# Reading an antibody interface around an aspartate loop

An aspartate sits in a short loop between two strands of pyridoxamine 5'-phosphate oxidase from an unclassified Brooklawnia. Here we follow substitutions in an antibody Fv modeled against that loop and its neighboring helix. All structures and binding effects are computed, and none has been checked by experiment.

Target, possibly a single domain: MTIPVDVDQLAKVLGRFGPGYLLTLKPPQADGPAVKVHCVDPVFDDGRLLVPCEHRSAIDNAGQDPRVTIVWPPLVHHGHSLIVDGSAAVHRDRLVVDIVGAILHRPDAHSDGPDWVFGD

Starting Fv: VH: EVKLLESGGGLVQPGGSQKLSCAASGFSFDGFRMSWVRQAPGKGLEWIGEIKADTGETNYTPSLKDKFIISRDNAKNTLYLQMSKVRSEDTALYYCARGYNGAMAYWGQGTTLTVSS VL: DIVMTQAAFSNPVTLGTSASISCRSSKSVLSDYGEIELYWYLQKPGQSPQLLIYQASNRFSGVPDRFSSSGSGTDFTLRISRVEAEDVGVYYCAQNLDGLTTFGGGTKLEIK

Structure prediction before any mutation:
């Protein structure tokens, strides 16, 4: 089950989640899994996500390949996850993420959880 | 759908004060920078200033900065422009605008301030 | 302040042909993080301004692909292919470097 999220509403949607998890792409020659994951606290600002990130590997990965995904798990049992795909640019101690798309998602098996109602 | 509605214009006397409002709906108001722009009759667009979403920081056109105060009330989804000591050159149509990636992406219809001579 | 300069009028164009509108900034509008902070707006007669192009090359949602923007440094051009009657109005360029916006004087597009 997938609900698209308009950028015009994303700030309010984010207010209903805890920390997010930033996924960046490793260089093609790297050993192990292709993706690096870091816990982050993104801030919505004027149509973009600002992602403070102290981790050198995330900054280096985003500099090499700007495609990123951020996932926020639900705060309630069988609620929706928020998934944002974006393009990152490195700026000092943060990533500036241009939003490509945003969705709320849960599998059908979690449909016993609360329905998503967009805010007032 | 994003909606912006300015109000508070009308006829004012020179030397007076005025406060304009911009009522916003259809988006998460507290996530976007908001701006004021004016247009004198028959003239081009003149940027007054902005107020940022995350910090509440304001920026103004330098020549106007002692004259205008921009504020926002996120609980009421309302942007304000406080003007002091108005003069005839302040006669203009005043627009509010919602930001998007550094642009002013959505604009209201404007409210007209007319300063009597 | 960064001064944005535009001619007040474009050469009149025939419907269905291309038009170009020039804009020049007094300084570079390239930000610290590599974005060109140049913007194009259209104000149709009797209407509020509308955003066409943000950050030099990105069309805003709903803007037809016959609008495009090019340029670098301090010289920028908005190009309108297949001009339609609804494209009549005043075109403003603007910069937004370091949170201070300045508009150009506007260029009026004329048909015929």
């Amino acid at each position: 089950m997938t609900i698209p999220v308009d950028v015009d509403q994303l700030a309010k949607v984010l207010g209903r989640f805890g920390p997010g998890y930033l996924l960046t792409l490793k260089p093609p020659q790297a050993d192990g899994p292709a993706v690096k994951v870091h816990c982050v606290d993104p801030v919505f600002d004027d149509g973009r996500l600002l992602v403070p990130c102290e981790h050198r590997s995330a900054i280096d990965n985003a500099g090499q390949d700007p495609r990123v995904t951020i996932v926020w798990p639900p705060l309630v049992h069988h609620g929706h996850s928020l998934i944002v795909d974006g393009s990152a640019a490195v700026h000092r101690d943060r990533l500036v993420v241009d939003i490509v798309g945003a969705i709320l998602h849960r599998p059908d098996a979690h449909s016993d959880g609360p329905d998503w109602v967009f805010g007032d | 759908e994003v909606k912006l509605l300015e109000s508070g214009g009308g006829l004012v006397q020179p030397g007076g004060s005025q406060k304009l409002s911009c009522a916003a709906s259809g988006f998460s108001f507290d996530g976007f920078r908001m701006s004021w722009v004016r247009q004198a009759p028959g003239k081009g667009l003149e940027w007054i200033g902005e107020i940022k979403a995350d910090t509440g920081e304001t920026n103004y056109t330098p020549s106007l900065k002692d004259k205008f105060i921009i504020s926002r009330d996120n609980a009421k989804n309302t942007l304000y422009l406080q003007m002091s000591k108005v003069r005839s050159e302040d006669t203009a149509l005043y627009y509010c605008a919602r930001g998007y990636n550094g642009a002013m992406a959505y604009w209201g219809q404007g409210t007209t301030l007319t300063v009597s001579s | 302040d960064i001064v944005m300069t535009q001619a007040a009028f474009s050469n009149p164009v025939t419907l269905g042909t291309s038009a170009s509108i020039s804009c020049r900034s007094s300084k570079s509008v390239l930000s610290d993080y590599g974005e060109i902070e140049l913007y194009w707006y259209l104000q149709k007669p009797g209407q509020s301004p509308q955003l066409l192009i943000y950050q030099a090359s990105n069309r805003f949602s709903g803007v037809p692909d016959r609008f495009s923007s090019s340029g670098s440094g301090t010289d920028f051009t908005l190009r309108i292919s297949r001009v339609e009657a609804e494209d009549v109005g005043v075109y403003y360029c603007a910069q937004n470097l370091d949170g201070l916006t300045t508009f150009g004087g506007g260029t009026k597009l004329e048909i015929k």

HC and LC mark the antibody's heavy and light chains, each numbered sequentially, and unprefixed residues belong to the target. The loop aspartate is D46, which is surrounded by CDR-H1 and CDR-H3. Each variant is compared with the parent sequence, the best design up to that point.

## 1. HC F32->M and LC Y33->S

This pair heavily underperforms in silico. In the parent, HC F32 in CDR-H1 lies against V7, D8, F44 and D46, while LC Y33 in CDR-L1 rests on H91. The variant has no reliable docked structure. Losing aromatic surface is a plausible cause, though either substitution could be responsible.

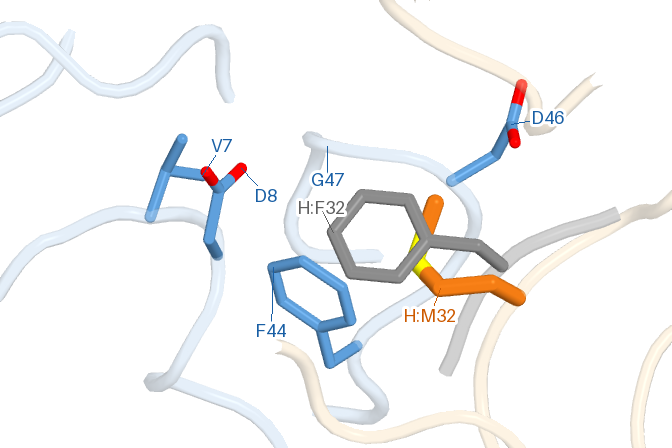
HC F32->M overlaid on the parent pose near V7, D8, F44 and D46, with the old side chain gray, the new one orange and target residues blue. The close-ups each come from a single predicted structure, whose polar contacts are dashed; the text counts only contacts that most of the models share.

## 2. HC G31->L and HC D54->N

The calculation strongly disfavors this variant. HC G31 normally shares a backbone hydrogen bond with D46, and HC D54 in CDR-H2 sits near the similarly charged D45. Asparagine should ease that repulsion, yet no convincing complex emerges. Leucine may crowd the glycine's position, although the pair cannot prove it.

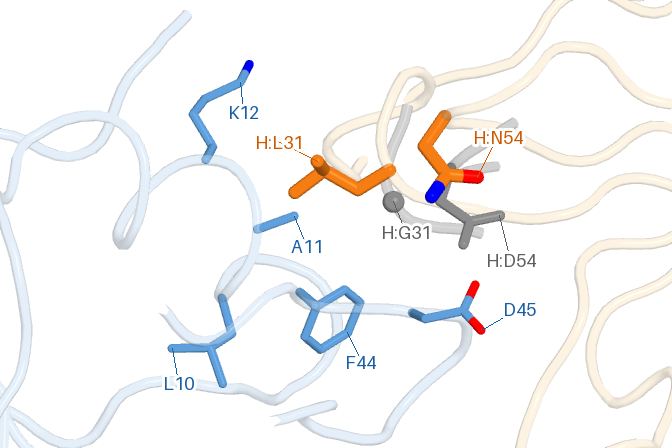
HC G31->L and HC D54->N overlaid on the parent pose beside A11, F44 and D45.

## 3. HC R33->S and HC A53->T

Predicted binding is about unchanged, so the parent stays. Serine gives up the arginine's salt bridge and packing with D46 but hydrogen bonds to it through both backbone and side chain. HC T53, like the alanine before it, only grazes D45. Elsewhere, HC N101 gains a hydrogen bond to R48, and the like-charge contacts of HC D54 with D45 and LC E35 with D98 disappear. These shifts may offset the lost salt bridge.

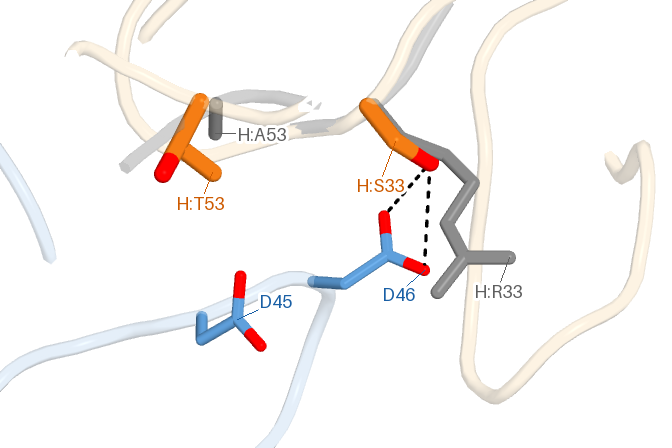
HC R33->S and HC A53->T beside D45 and D46.

## 4. HC S28->L and HC R98->D

This variant is predicted to bind far more weakly. HC S28 lies along the helix, touching A11 and hydrogen bonding to the backbones of D8 and K12. HC R98 in CDR-H3 forms a salt bridge with D8. The variant cannot be placed with confidence, perhaps because an acid now faces D8, because leucine is too bulky, or both.

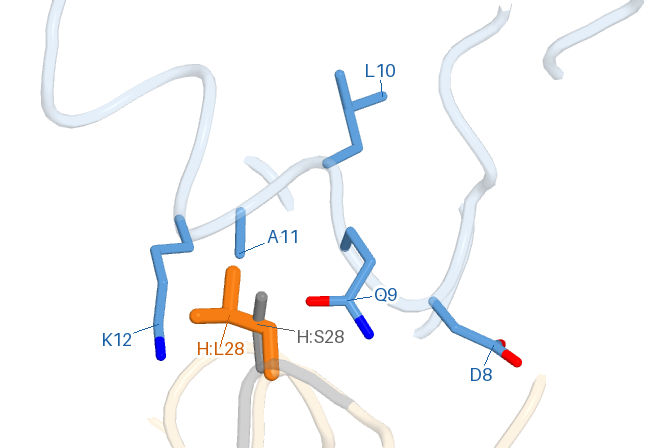
HC S28->L overlaid on the parent pose along the helix from D8 to K12.

## 5. HC F32->K and HC N101->S

The result falls far below the parent in silico. Lysine puts a charge where phenylalanine meets the nonpolar V7 and F44, which seems the likelier problem. HC N101 in CDR-H3 holds D46 through its backbone, something serine could in principle retain. Without a dependable model of the complex, that reading stays tentative.

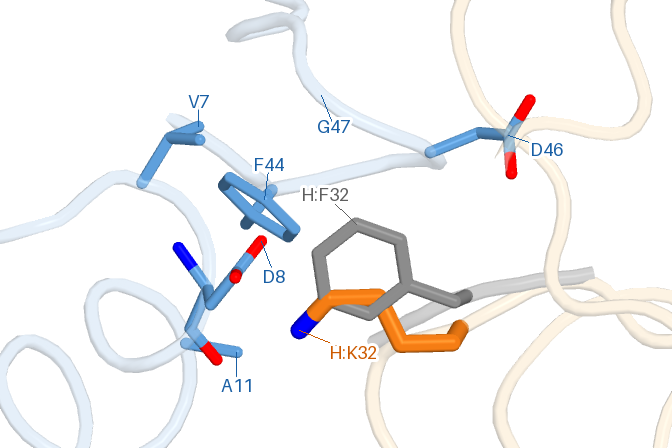
HC F32->K overlaid on the parent pose among V7, D8, F44 and D46.

## 6. HC R33->L and HC D54->I

Together these are sharply disfavored by the calculation, which finds no credible binding mode. Isoleucine removes the acid beside D45, but leucine offers D46 neither arginine's charge nor serine's hydroxyl. D46 may need a polar partner here, though the branched isoleucine could also fit poorly.

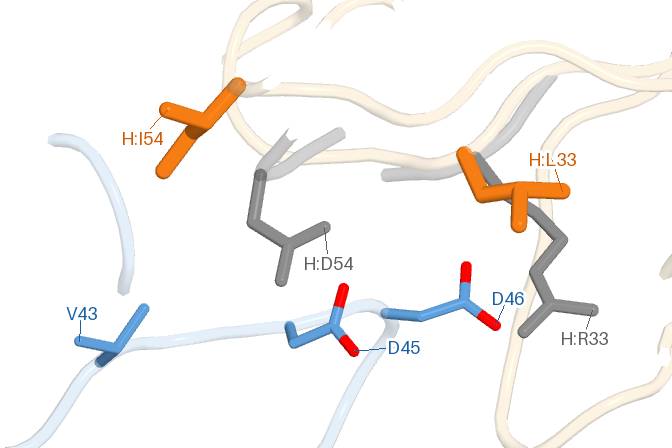
HC D54->I and HC R33->L overlaid on the parent pose near V43, D45 and D46.

## 7. LC D32->L

This single substitution underperforms by a wide margin in silico, leaving the docking uncertain. LC D32 in CDR-L1 only brushes H91, so its contacts do not explain the drop. An acid may simply suit the neighborhood of H91 and R92 better than a hydrophobic group does.

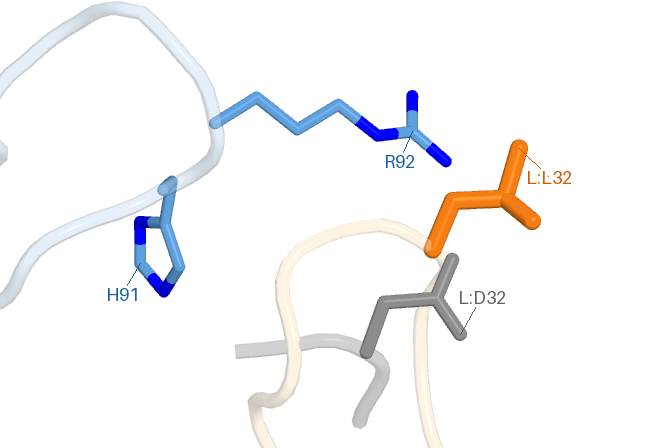
LC D32->L near H91 and R92.

## 8. HC G31->Y and LC Q55->P

Much weaker binding is predicted, with no trustworthy arrangement of the complex. Tyrosine adds a large ring where HC G31 meets the D46 backbone. Proline cannot reproduce the hydrogen bond from LC Q55 to R48 and may distort CDR-L2. Both bulky replacements of the glycine fare badly, but each has a companion substitution.

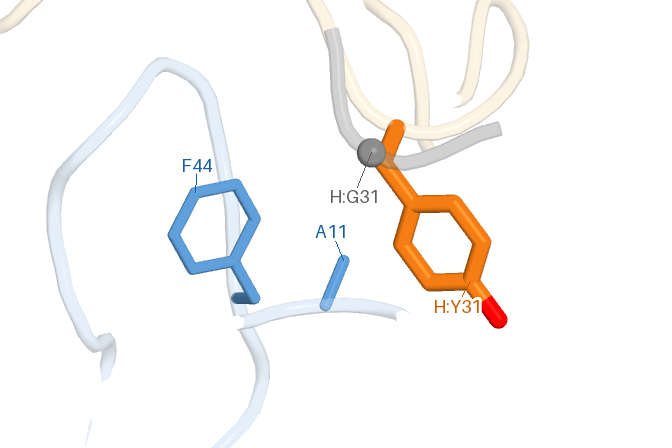
HC G31->Y beside A11 and F44.

## 9. HC S28->A and HC N101->Q

The calculation favors this pair, which becomes the parent sequence. HC A28 loses serine's hydrogen bond to K12 but keeps the backbone bond to D8 and nestles against Q9, A11 and K12. HC Q101 preserves the backbone bonds to D46, while its longer side chain reaches R48 to pack and hydrogen bond. LC D32 also gains a salt bridge with R92. Either substitution could account for the gain.

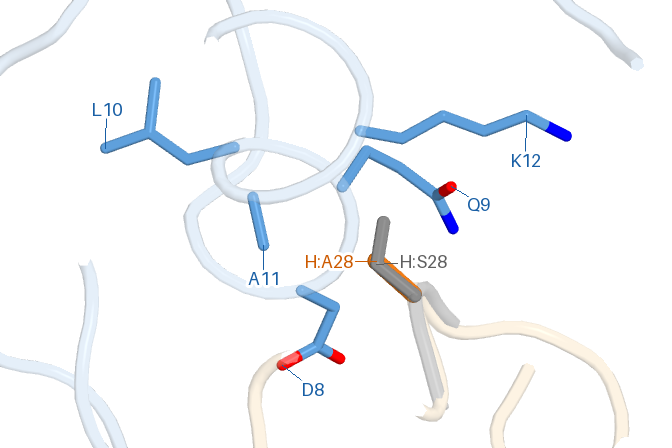
HC S28->A against the helix from D8 to K12.

## 10. HC Q101->P and LC E35->D

Against the new parent, this variant badly underperforms in silico and yields no reliable pose. Proline lacks a backbone NH, so it likely disrupts the hold on D46, besides removing glutamine's contacts with R48. LC E35 forms a salt bridge with R48 in this parent, and the shorter aspartate may not reach.

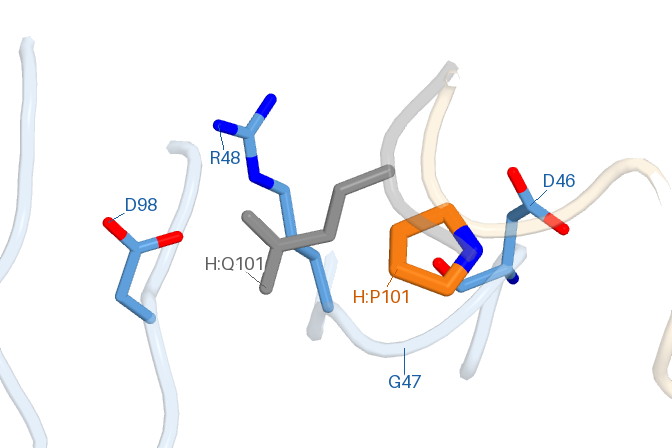
HC Q101->P overlaid on the parent pose near D46, G47 and R48.

## 11. HC Y100->L

Leucine is strongly disfavored by the calculation. HC Y100 in CDR-H3 lies against G47, whereas leucine only skims D46 and G47. The salt bridge from LC D32 to R92 is also lost. Glycine leaves the target backbone exposed, and a flat ring probably covers it better than a branched side chain.

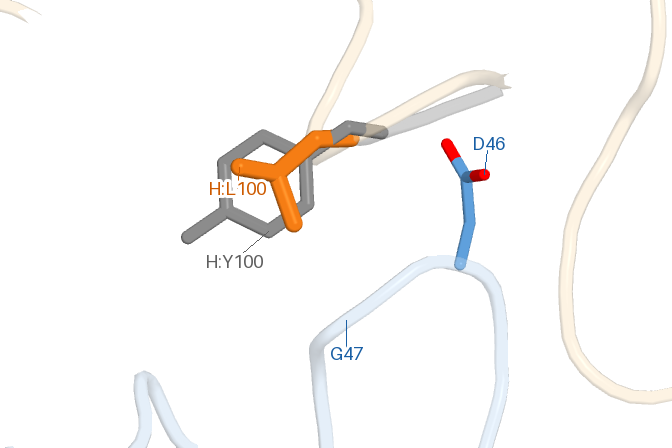
HC Y100->L beside D46 and G47.

## 12. LC Y33->R

This variant is predicted to bind more tightly and is carried forward. In the current parent, tyrosine contacts H91 and R92 and hydrogen bonds to the latter. Arginine keeps only the H91 packing and brings its charge near the positive R48. The contacts do not account for the improvement.

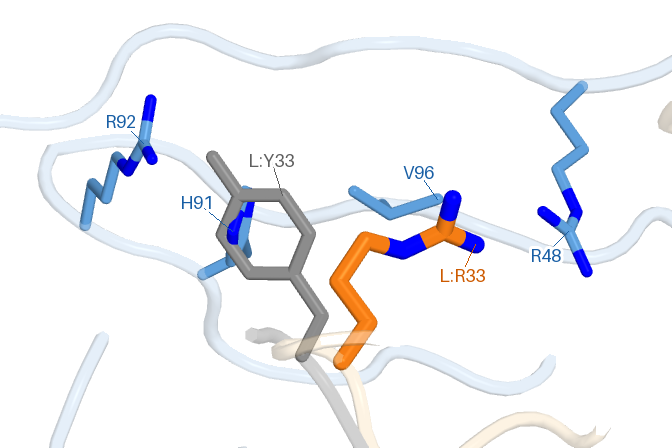
LC Y33->R near R48, H91 and R92.

## 13. HC D54->L and LC Q55->K

The pair outperforms the parent in silico and replaces it. HC L54 swaps repulsion from D45 for packing against V43 and D45. LC K55 trades a hydrogen bond to R48 for a like-charge approach, and HC Q101 loses a hydrogen bond to the G47 backbone. Leucine is the easier benefit to rationalize, but it is not tested alone, and the earlier pairs containing asparagine or isoleucine here lose ground.

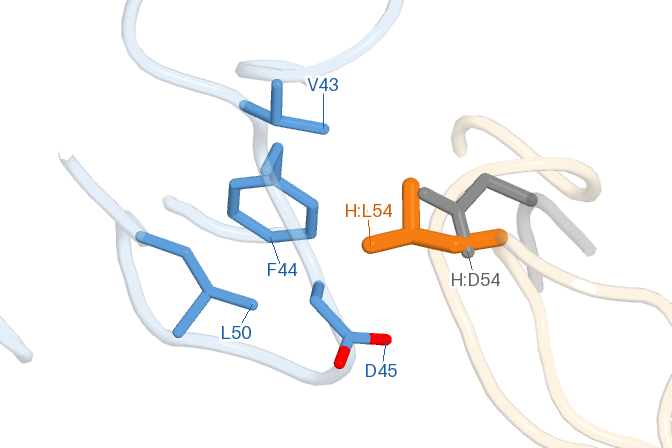
HC D54->L beside V43, F44, D45 and L50.

## 14. HC Y100->L

On this updated parent, the substitution is again predicted to bind far more weakly, and tyrosine stays. Leucine retains the backbone hydrogen bond that HC Y100 now makes to D46 but loses the packing on G47. The repeat supports a role for the ring itself.

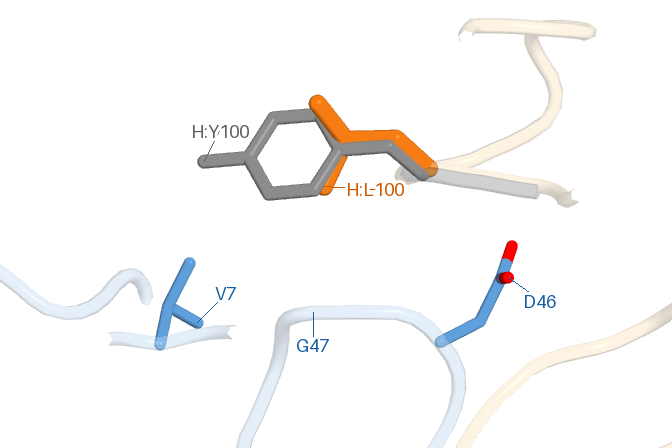
HC Y100->L near V7, D46 and G47.

## What the predictions favor

The best design is variant 13, carrying HC S28->A, HC D54->L, HC N101->Q, LC Y33->R and LC Q55->K. It has a confidently modeled interface and far outperforms the starting Fv in silico.

Final Fv: VH: EVKLLESGGGLVQPGGSQKLSCAASGFAFDGFRMSWVRQAPGKGLEWIGEIKALTGETNYTPSLKDKFIISRDNAKNTLYLQMSKVRSEDTALYYCARGYQGAMAYWGQGTTLTVSS VL: DIVMTQAAFSNPVTLGTSASISCRSSKSVLSDRGEIELYWYLQKPGQSPQLLIYKASNRFSGVPDRFSSSGSGTDFTLRISRVEAEDVGVYYCAQNLDGLTTFGGGTKLEIK

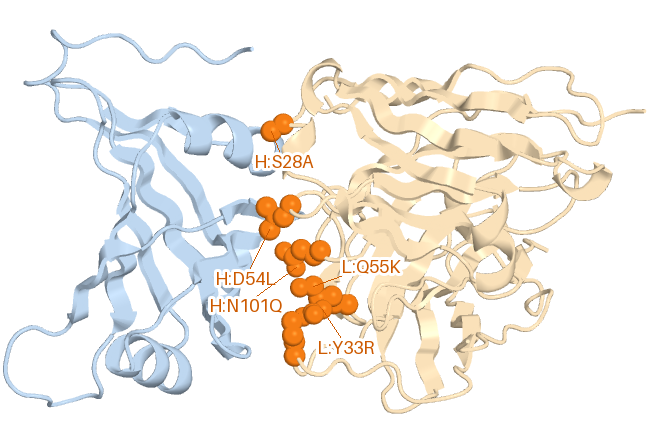
The final complex, with the target pale blue, the binder pale orange and side chains that differ from the start as orange spheres.

The predictions favor a binder that surrounds D46 with backbone hydrogen bonds from HC G31, R33, Y100, Q101 and G102. The clearest side-chain preference is tyrosine over leucine at HC 100, against G47. Paired variants suggest keeping glycine at HC 31, phenylalanine at HC 32 against F44, and a polar residue at HC 33.

Around that core, the best model has a small residue at HC 28 on the helix, arginine at HC 98 for D8, leucine at HC 54 for V43 and glutamine at HC 101 for R48. Acids at LC 32 and LC 35 pair with R92 and R48. It also carries basic residues at LC 33 and LC 55, though the preference for LC R33 remains unexplained.

The calculations argue against leucine at HC 100 or LC 32. With less certainty, they also discourage bulk at HC 28 or HC 31, an acid facing D8, and proline at HC 101 or LC 55.